Engineer: The target is a stress-response A/B barrel domain-containing protein from leotiomyceta: MASKQIHRVTMFKIPSPVDQKRLIDLYRGLPDRALKDGKRYILSAAVGPTFDDARNQGYTLAAFTMFETEDDMKYYDEQCSEHAEIKKLARSLQIPKPMMVYFQNAL

The binder is a nanobody, numbered sequentially along its chain, and starts as: QVQLQESGGGLVQAGGSLRLSCVASGRTSDLNGMVWFRQAPGKERKFVAAIDDEDIYYAESVKGRFTISRDNAKNTVHLQMNSLKPEDTAVYYCHSRGYSSDDQYWGKGTQVTVSS

Predicted starting complex, target first:
């Protein structure tokens, strides 16, 4: 059953496209660069500027990452150096706290 | 340290044009792009246009009417604003960051008023 995989969505309010590009660059190739015990552990990643839409609530950049297990996402949050660089850059931009949710596919 | 100073604001009738300038001084080699924001009375500051070494960006509401350009020899960025509308009335700010994101630089702003 595929219900064990973790889908993670993170939404950012980054007003400047120049700043958005800097964060996008840190996501570029993330599944290939980020390793756990010498092996790839991020199953999928996507990131992009949001389209102009009245429903976007001011979120300007959306990121998606997927993990096989919740333990892998815990590693992403607590030990992954690539993710640490993403968090460091986001903090330095002095933007509102991003919205983050994660879930298992219920379908 | 970097200082940013805007100029070129004023009062103009709808359909008219204005050219804003932002001059950077100080350690300008550390800057990562230049961004124009605007703030209308009672509203949040909003992105207008930006330029960096590779790309130019526009808010959808200004595409086709505004043009951003950069004169590196003079450390100046220009915003040519054509076909102005009353909705463009705002204080326009130029903004930049250093390559270290901890440094933010803002100009004092220049008022643009578009009368109908």
């Amino acid at each position: 059953m595929a219900s064990k995989q973790i889908h993670r969505v993170t939404m950012f309010k980054i007003p400047s496209p120049v700043d958005q590009k800097r964060l996008i660059d840190l996501y570029r190739g993330l599944p290939d660069r980020a390793l756990k015990d010498g092996k790839r552990y991020i199953l999928s990643a996507a990131v992009g500027p949001t389209f102009d839409d009245a429903r976007n609530q001011g979120y300007t950049l959306a990121a998606f990452t997927m993990f096989e297990t919740e333990d892998d996402m815990k590693y992403y949050d607590e030990q992954c150096s690539e993710h640490a660089e993403i968090k460091k850059l986001a903090r330095s931009l002095q933007i509102p706290k991003p919205m983050m949710v994660y879930f298992q596919n219920a379908l | 340290q970097v200082q940013l100073q805007e100029s070129g604001g004023g009062l103009v009738q709808a359909g008219g044009s204005l050219r804003l300038s932002c001059v950077a001084s100080g350690r300008t080699s550390d800057l990562n792009g230049m961004v124009w924001f605007r703030q209308a009375p009672g509203k949040e500051r909003k992105f207008v246009a930006a330029i960096d070494d590779e790309d130019i960006y526009y808010a959808e509401s200004v595409k086709g009417r505004f043009t951003i350009s950069r004169d590196n020899a003079k450390n100046t960025v220009h915003l040519q604003m054509n076909s102005l509308k009353p909705e463009d009335t705002a204080v326009y700010y130029c903004h930049s960051r250093g390559y270290s994101s901890d440094d933010q630089y803002w100009g004092k702003g220049t008022q643009v008023t578009v009368s109908s």

How does it sit?

Analyst: Every structure and outcome here is a computed prediction, with no measured affinity behind it. The binder's framework residue F37 rests against target P15 and S16, and its F47 against target P17. In CDR2, D52, E54 and D55 form salt bridges with target K21, while Y57 hydrogen-bonds to that lysine and touches target P17. In CDR3, R97 pairs with target D19 and reaches target L93, and Q104 hydrogen-bonds to target Q94.

Engineer: What does the first step, N32I+Q104P, do?

Analyst: It is expected to help and becomes the baseline. In CDR1, N32 only grazes target V18 and R22, whereas isoleucine packs against both, plausibly suiting the valine and the arginine's hydrocarbon stem. Proline trades the hydrogen bond to target Q94 for packing, and binder R97 now bonds to that glutamine. Binder D102 also engages target R22 and S92. Neither replacement can be credited alone.

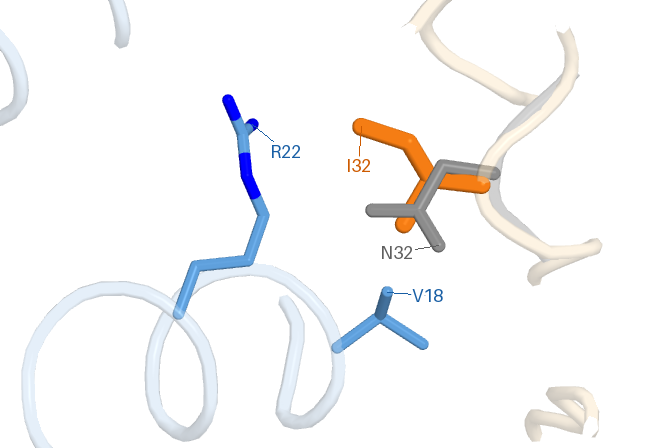
N32I beside target V18 and R22, with the old side chain gray, the new one orange and target residues blue. These views use one predicted model apiece and draw its polar contacts as dashes; some don't hold up in repeat predictions, and the text doesn't count them.

Engineer: And G98N, in CDR3?

Analyst: The calculation favors it, so it is carried forward. Neither residue keeps a stable contact with the target, so contacts don't explain the gain. Replacing glycine might restrain the loop.

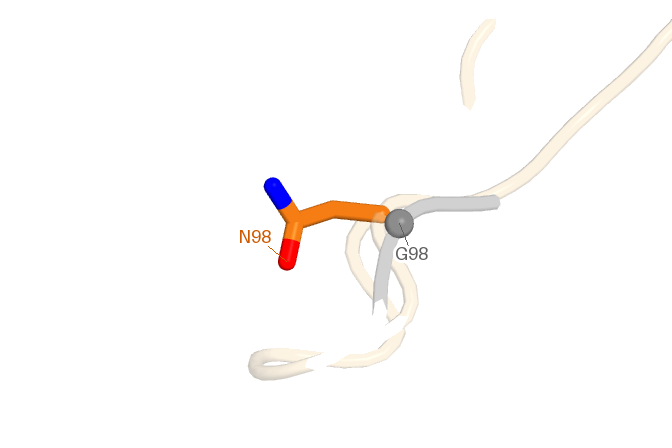
G98N, with no target residue near enough to draw.

Engineer: How about I32L+D102A?

Analyst: The prediction is about level, and the baseline stays. Leucine touches target V18 as well as R22. Alanine still lies against target S92 but loses the hydrogen bond there and the salt bridge to target R22. A gain may offset a loss, or both may matter little.

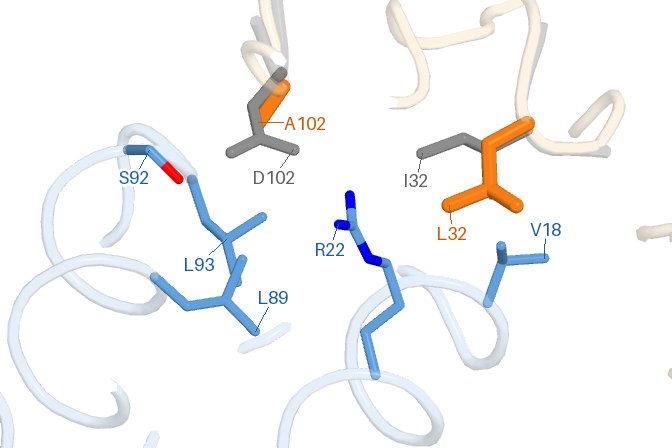
D102A and I32L with target V18, R22, L89, S92 and L93.

Engineer: What happens with R97G?

Analyst: It is expected to hurt badly and is dropped. Arginine links separate stretches of the target, pairing with D19's charge, lying against L93, and hydrogen-bonding to L93's backbone and to Q94. Glycine does none of this, and binder D102 also loses its bonds to target R22 and S92. New contacts elsewhere, including CDR2 packing against target V18, apparently cannot compensate.

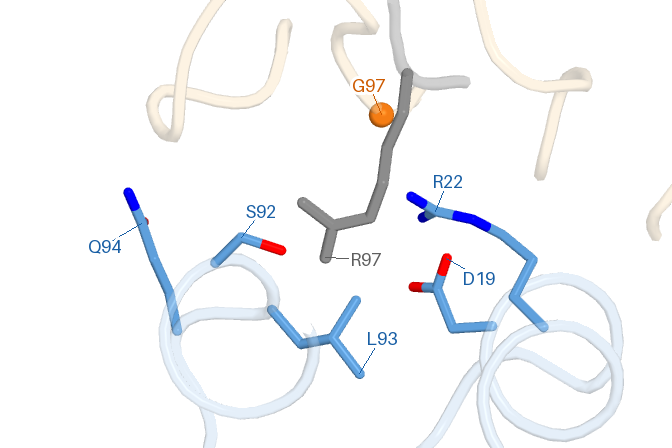
R97G with target D19, R22, S92, L93 and Q94.

Engineer: What about Y57W+D102S?

Analyst: This pair is favored and joins the baseline. Tryptophan gives up tyrosine's hydrogen bond but spreads across target P17, V18 and K21, where a broad ring probably suits the nonpolar surface. Serine replaces the salt bridge to target R22 with a hydrogen bond and keeps its hold on target S92. The backbone of binder Y99 also bonds to target R22. The step doesn't separate the replacements' contributions.

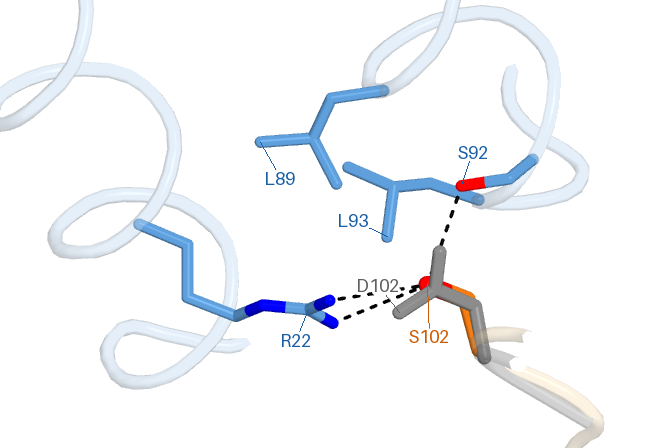
D102S with target R22, L89, S92 and L93.

Engineer: And I32V+P104Q?

Analyst: Little changes in the prediction, so neither is kept. The shorter valine only brushes target V18 and R22, while glutamine restores the hydrogen bond to target Q94. Binder Y99 and S102 lose their bonds to target R22 as others form to the backbone of target D19 and S92, perhaps an even trade.

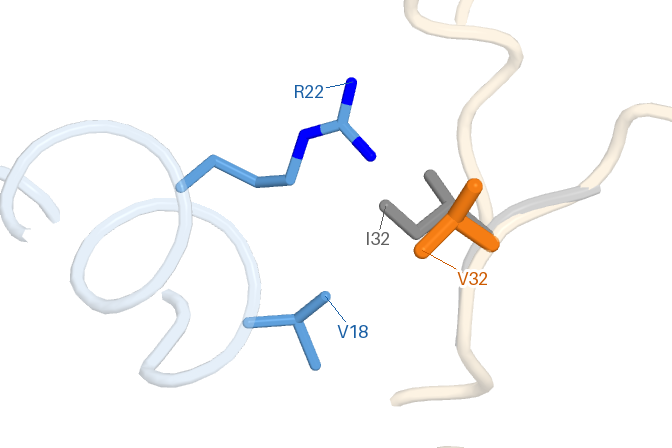
I32V with target V18 and R22.

Engineer: What does D52E do in CDR2?

Analyst: It comes out roughly neutral and isn't adopted. The longer glutamate leans on target V18 instead of pairing with target K21, and binder E54 loses its bridge too. That suggests the lysine doesn't need the whole acidic cluster.

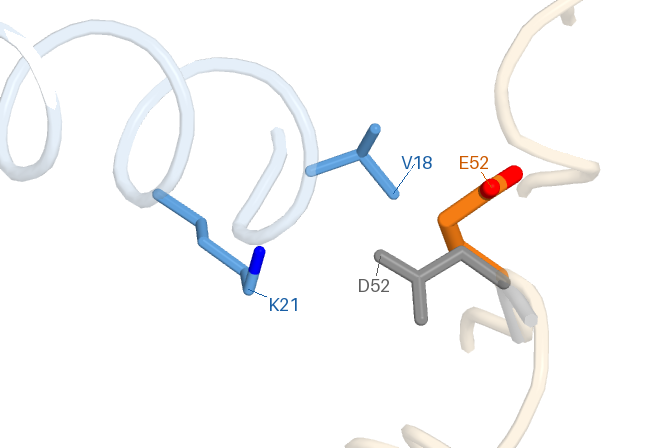
D52E with target V18 and K21.

Engineer: How does A50M+S102N fare?

Analyst: The calculation strongly disfavors it, and the baseline stands. A50 in CDR2 sits just within reach of target P17 and V18, and binder S102 bonds to target R22 and S92. The variant cannot be placed reliably, so its contacts are unknown. Methionine may crowd the interface, but asparagine could also be responsible.

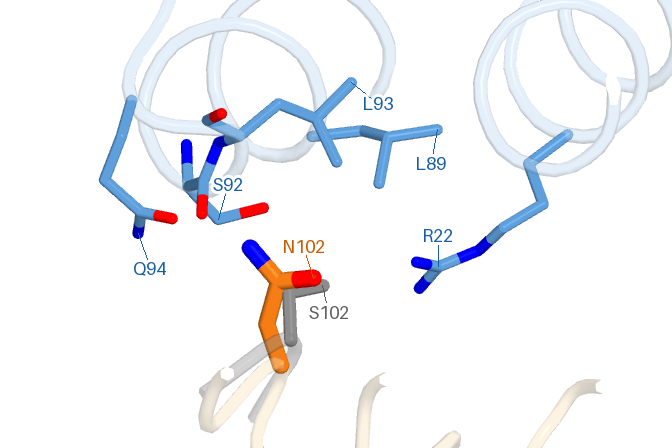
S102N, laid onto the earlier design's pose, with target R22, L89, S92, L93 and Q94.

Engineer: And D52F+R97F?

Analyst: That is expected to hurt severely and is set aside. No dependable binding arrangement emerges. Phenylalanines cannot reproduce the salt bridges to target K21 and D19. The earlier single replacements make losing R97 the likelier cause, though this step doesn't isolate it.

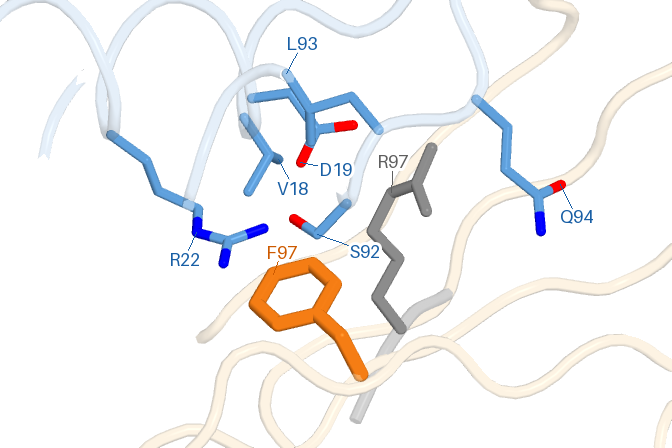
R97F with target V18, D19, R22, S92, L93 and Q94.

Engineer: What about G33T+S101A?

Analyst: It is heavily disfavored and discarded. In the baseline, CDR1's G33 skims target V18 and CDR3's S101 skims target S92. The variant's placement is uncertain, and such light contacts don't explain the drop. Position 33 might need glycine's small size or backbone freedom.

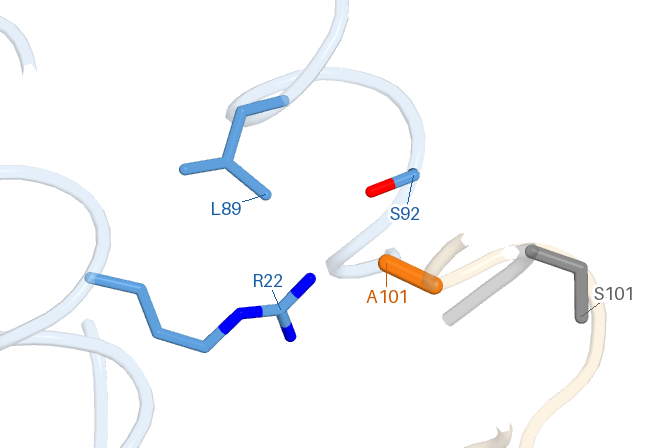
S101A with target R22, L89 and S92.

Engineer: What comes of R97P?

Analyst: Proline is expected to hurt greatly, so arginine stays. It packs against target V18 and D19 but cannot pair with the aspartate, and the links to target L93 and Q94 disappear. Binder Y99 and S102 lose their hydrogen bonds too, suggesting that the disturbance spreads along CDR3.

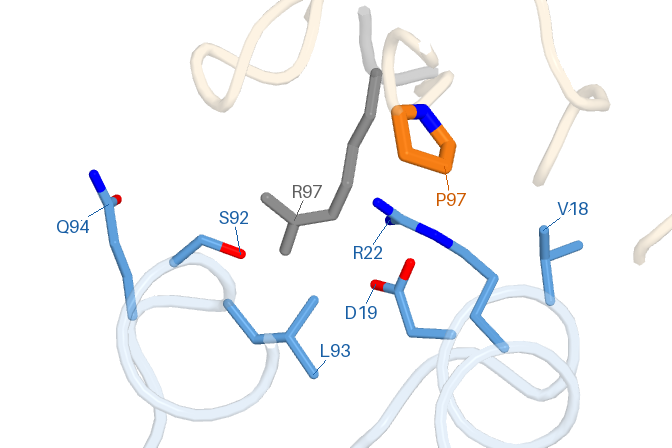
R97P with target V18, D19, R22, S92, L93 and Q94.

Engineer: And E54Y?

Analyst: The calculation has no real preference, leaving the baseline in place. The salt bridge to target K21 gives way to a glancing contact. Binder D52 and D55 still pair with that lysine, which may be enough.

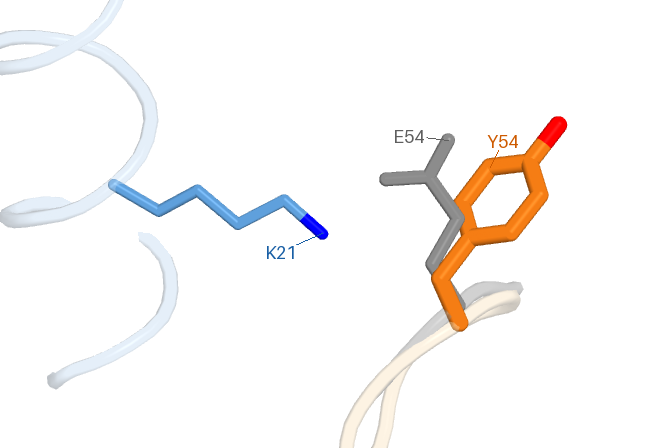
E54Y with target K21.

Engineer: How about Y99E, in CDR3?

Analyst: It is expected to make little difference and isn't retained. Both residues hydrogen-bond to target R22 through their backbone, which probably explains the tolerance. Glutamate gains no salt bridge despite the nearby arginine.

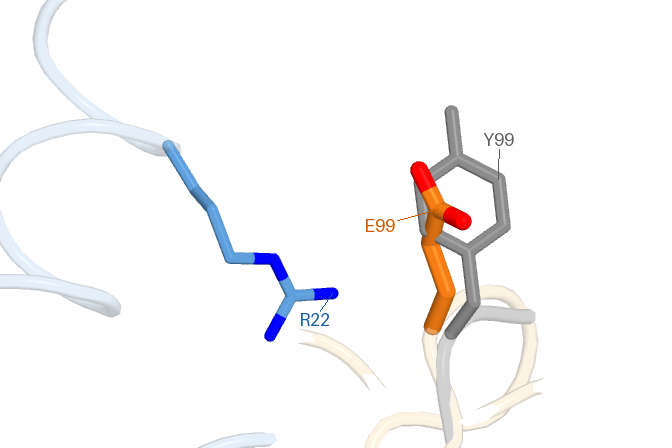
Y99E with target R22.

Engineer: What does P104Y do?

Analyst: It is disfavored, so proline remains. Either ring rests against target Q94, but with tyrosine, binder S102 loses its bond to target R22 while binder R97 gains one to the backbone of target S92. Those shifts also accompany the neutral I32V+P104Q step, so they don't explain the loss. Tyrosine's bulk may fit less well.

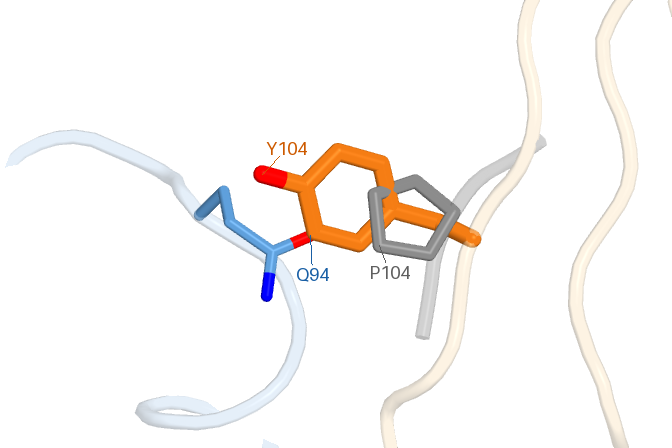
P104Y with target Q94.

Engineer: And W57Y+R97H?

Analyst: This step is strongly disfavored and goes no further. The model finds no trustworthy fit. Tyrosine offers less surface to target P17, V18 and K21, but earlier designs accommodate it. Suspicion therefore falls on histidine, which is probably too short and too weakly charged to link target D19 with L93 and Q94.

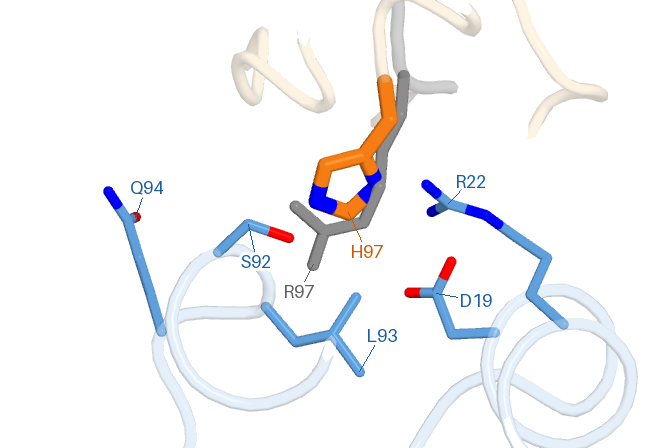
R97H with target D19, R22, S92, L93 and Q94.

Engineer: What about D52F+R97L?

Analyst: The pair is expected to hurt a great deal, and the baseline holds. The complex is too uncertain to read new contacts from. Both replacements put nonpolar groups where charges meet target K21 and D19, and leucine's side chain cannot supply arginine's hydrogen bonds.

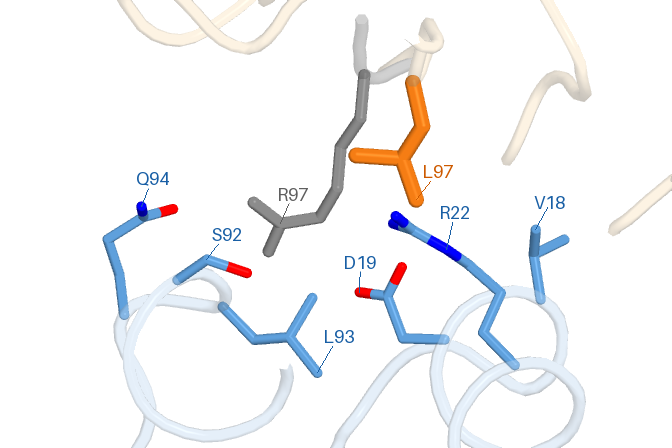
R97L, laid onto the earlier design's pose, with target V18, D19, R22, S92, L93 and Q94.

Engineer: Which design is best overall?

Analyst: The one carrying N32I+Y57W+G98N+D102S+Q104P is strongly favored over the start, and its predicted interface is confident. Its sequence is: QVQLQESGGGLVQAGGSLRLSCVASGRTSDLIGMVWFRQAPGKERKFVAAIDDEDIWYAESVKGRFTISRDNAKNTVHLQMNSLKPEDTAVYYCHSRNYSSSDPYWGKGTQVTVSS

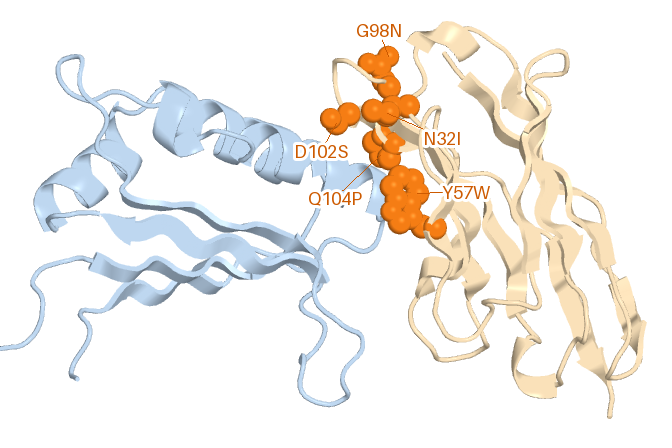
The whole final complex, with the target pale blue, the binder pale orange and side chains that differ from the start as orange spheres.

Engineer: So what does this target want from a binder?

Analyst: Above all, the predictions favor arginine at binder position 97, joining target D19 to L93 and Q94. Every variant without it fares far worse.

They also favor nonpolar cover for the target's P15 to V18 stretch, supplied by binder V35, F37, F47 and W57, with binder I32 against target R22. In CDR3, the preferred design has N98, a small hydrogen-bonding serine at 102 for target R22 and S92, and a compact proline at 104 against target Q94. Of the retained replacements, only G98N is favored in isolation, since the others arrive in pairs.

Acidic CDR2 residues meet target K21, though individual salt bridges there appear dispensable, and binder position 99 accepts tyrosine or glutamate. Besides replacing R97, the predictions argue against tyrosine at 104 and against A50M+S102N and G33T+S101A, each of which enlarges a small binder residue near target V18.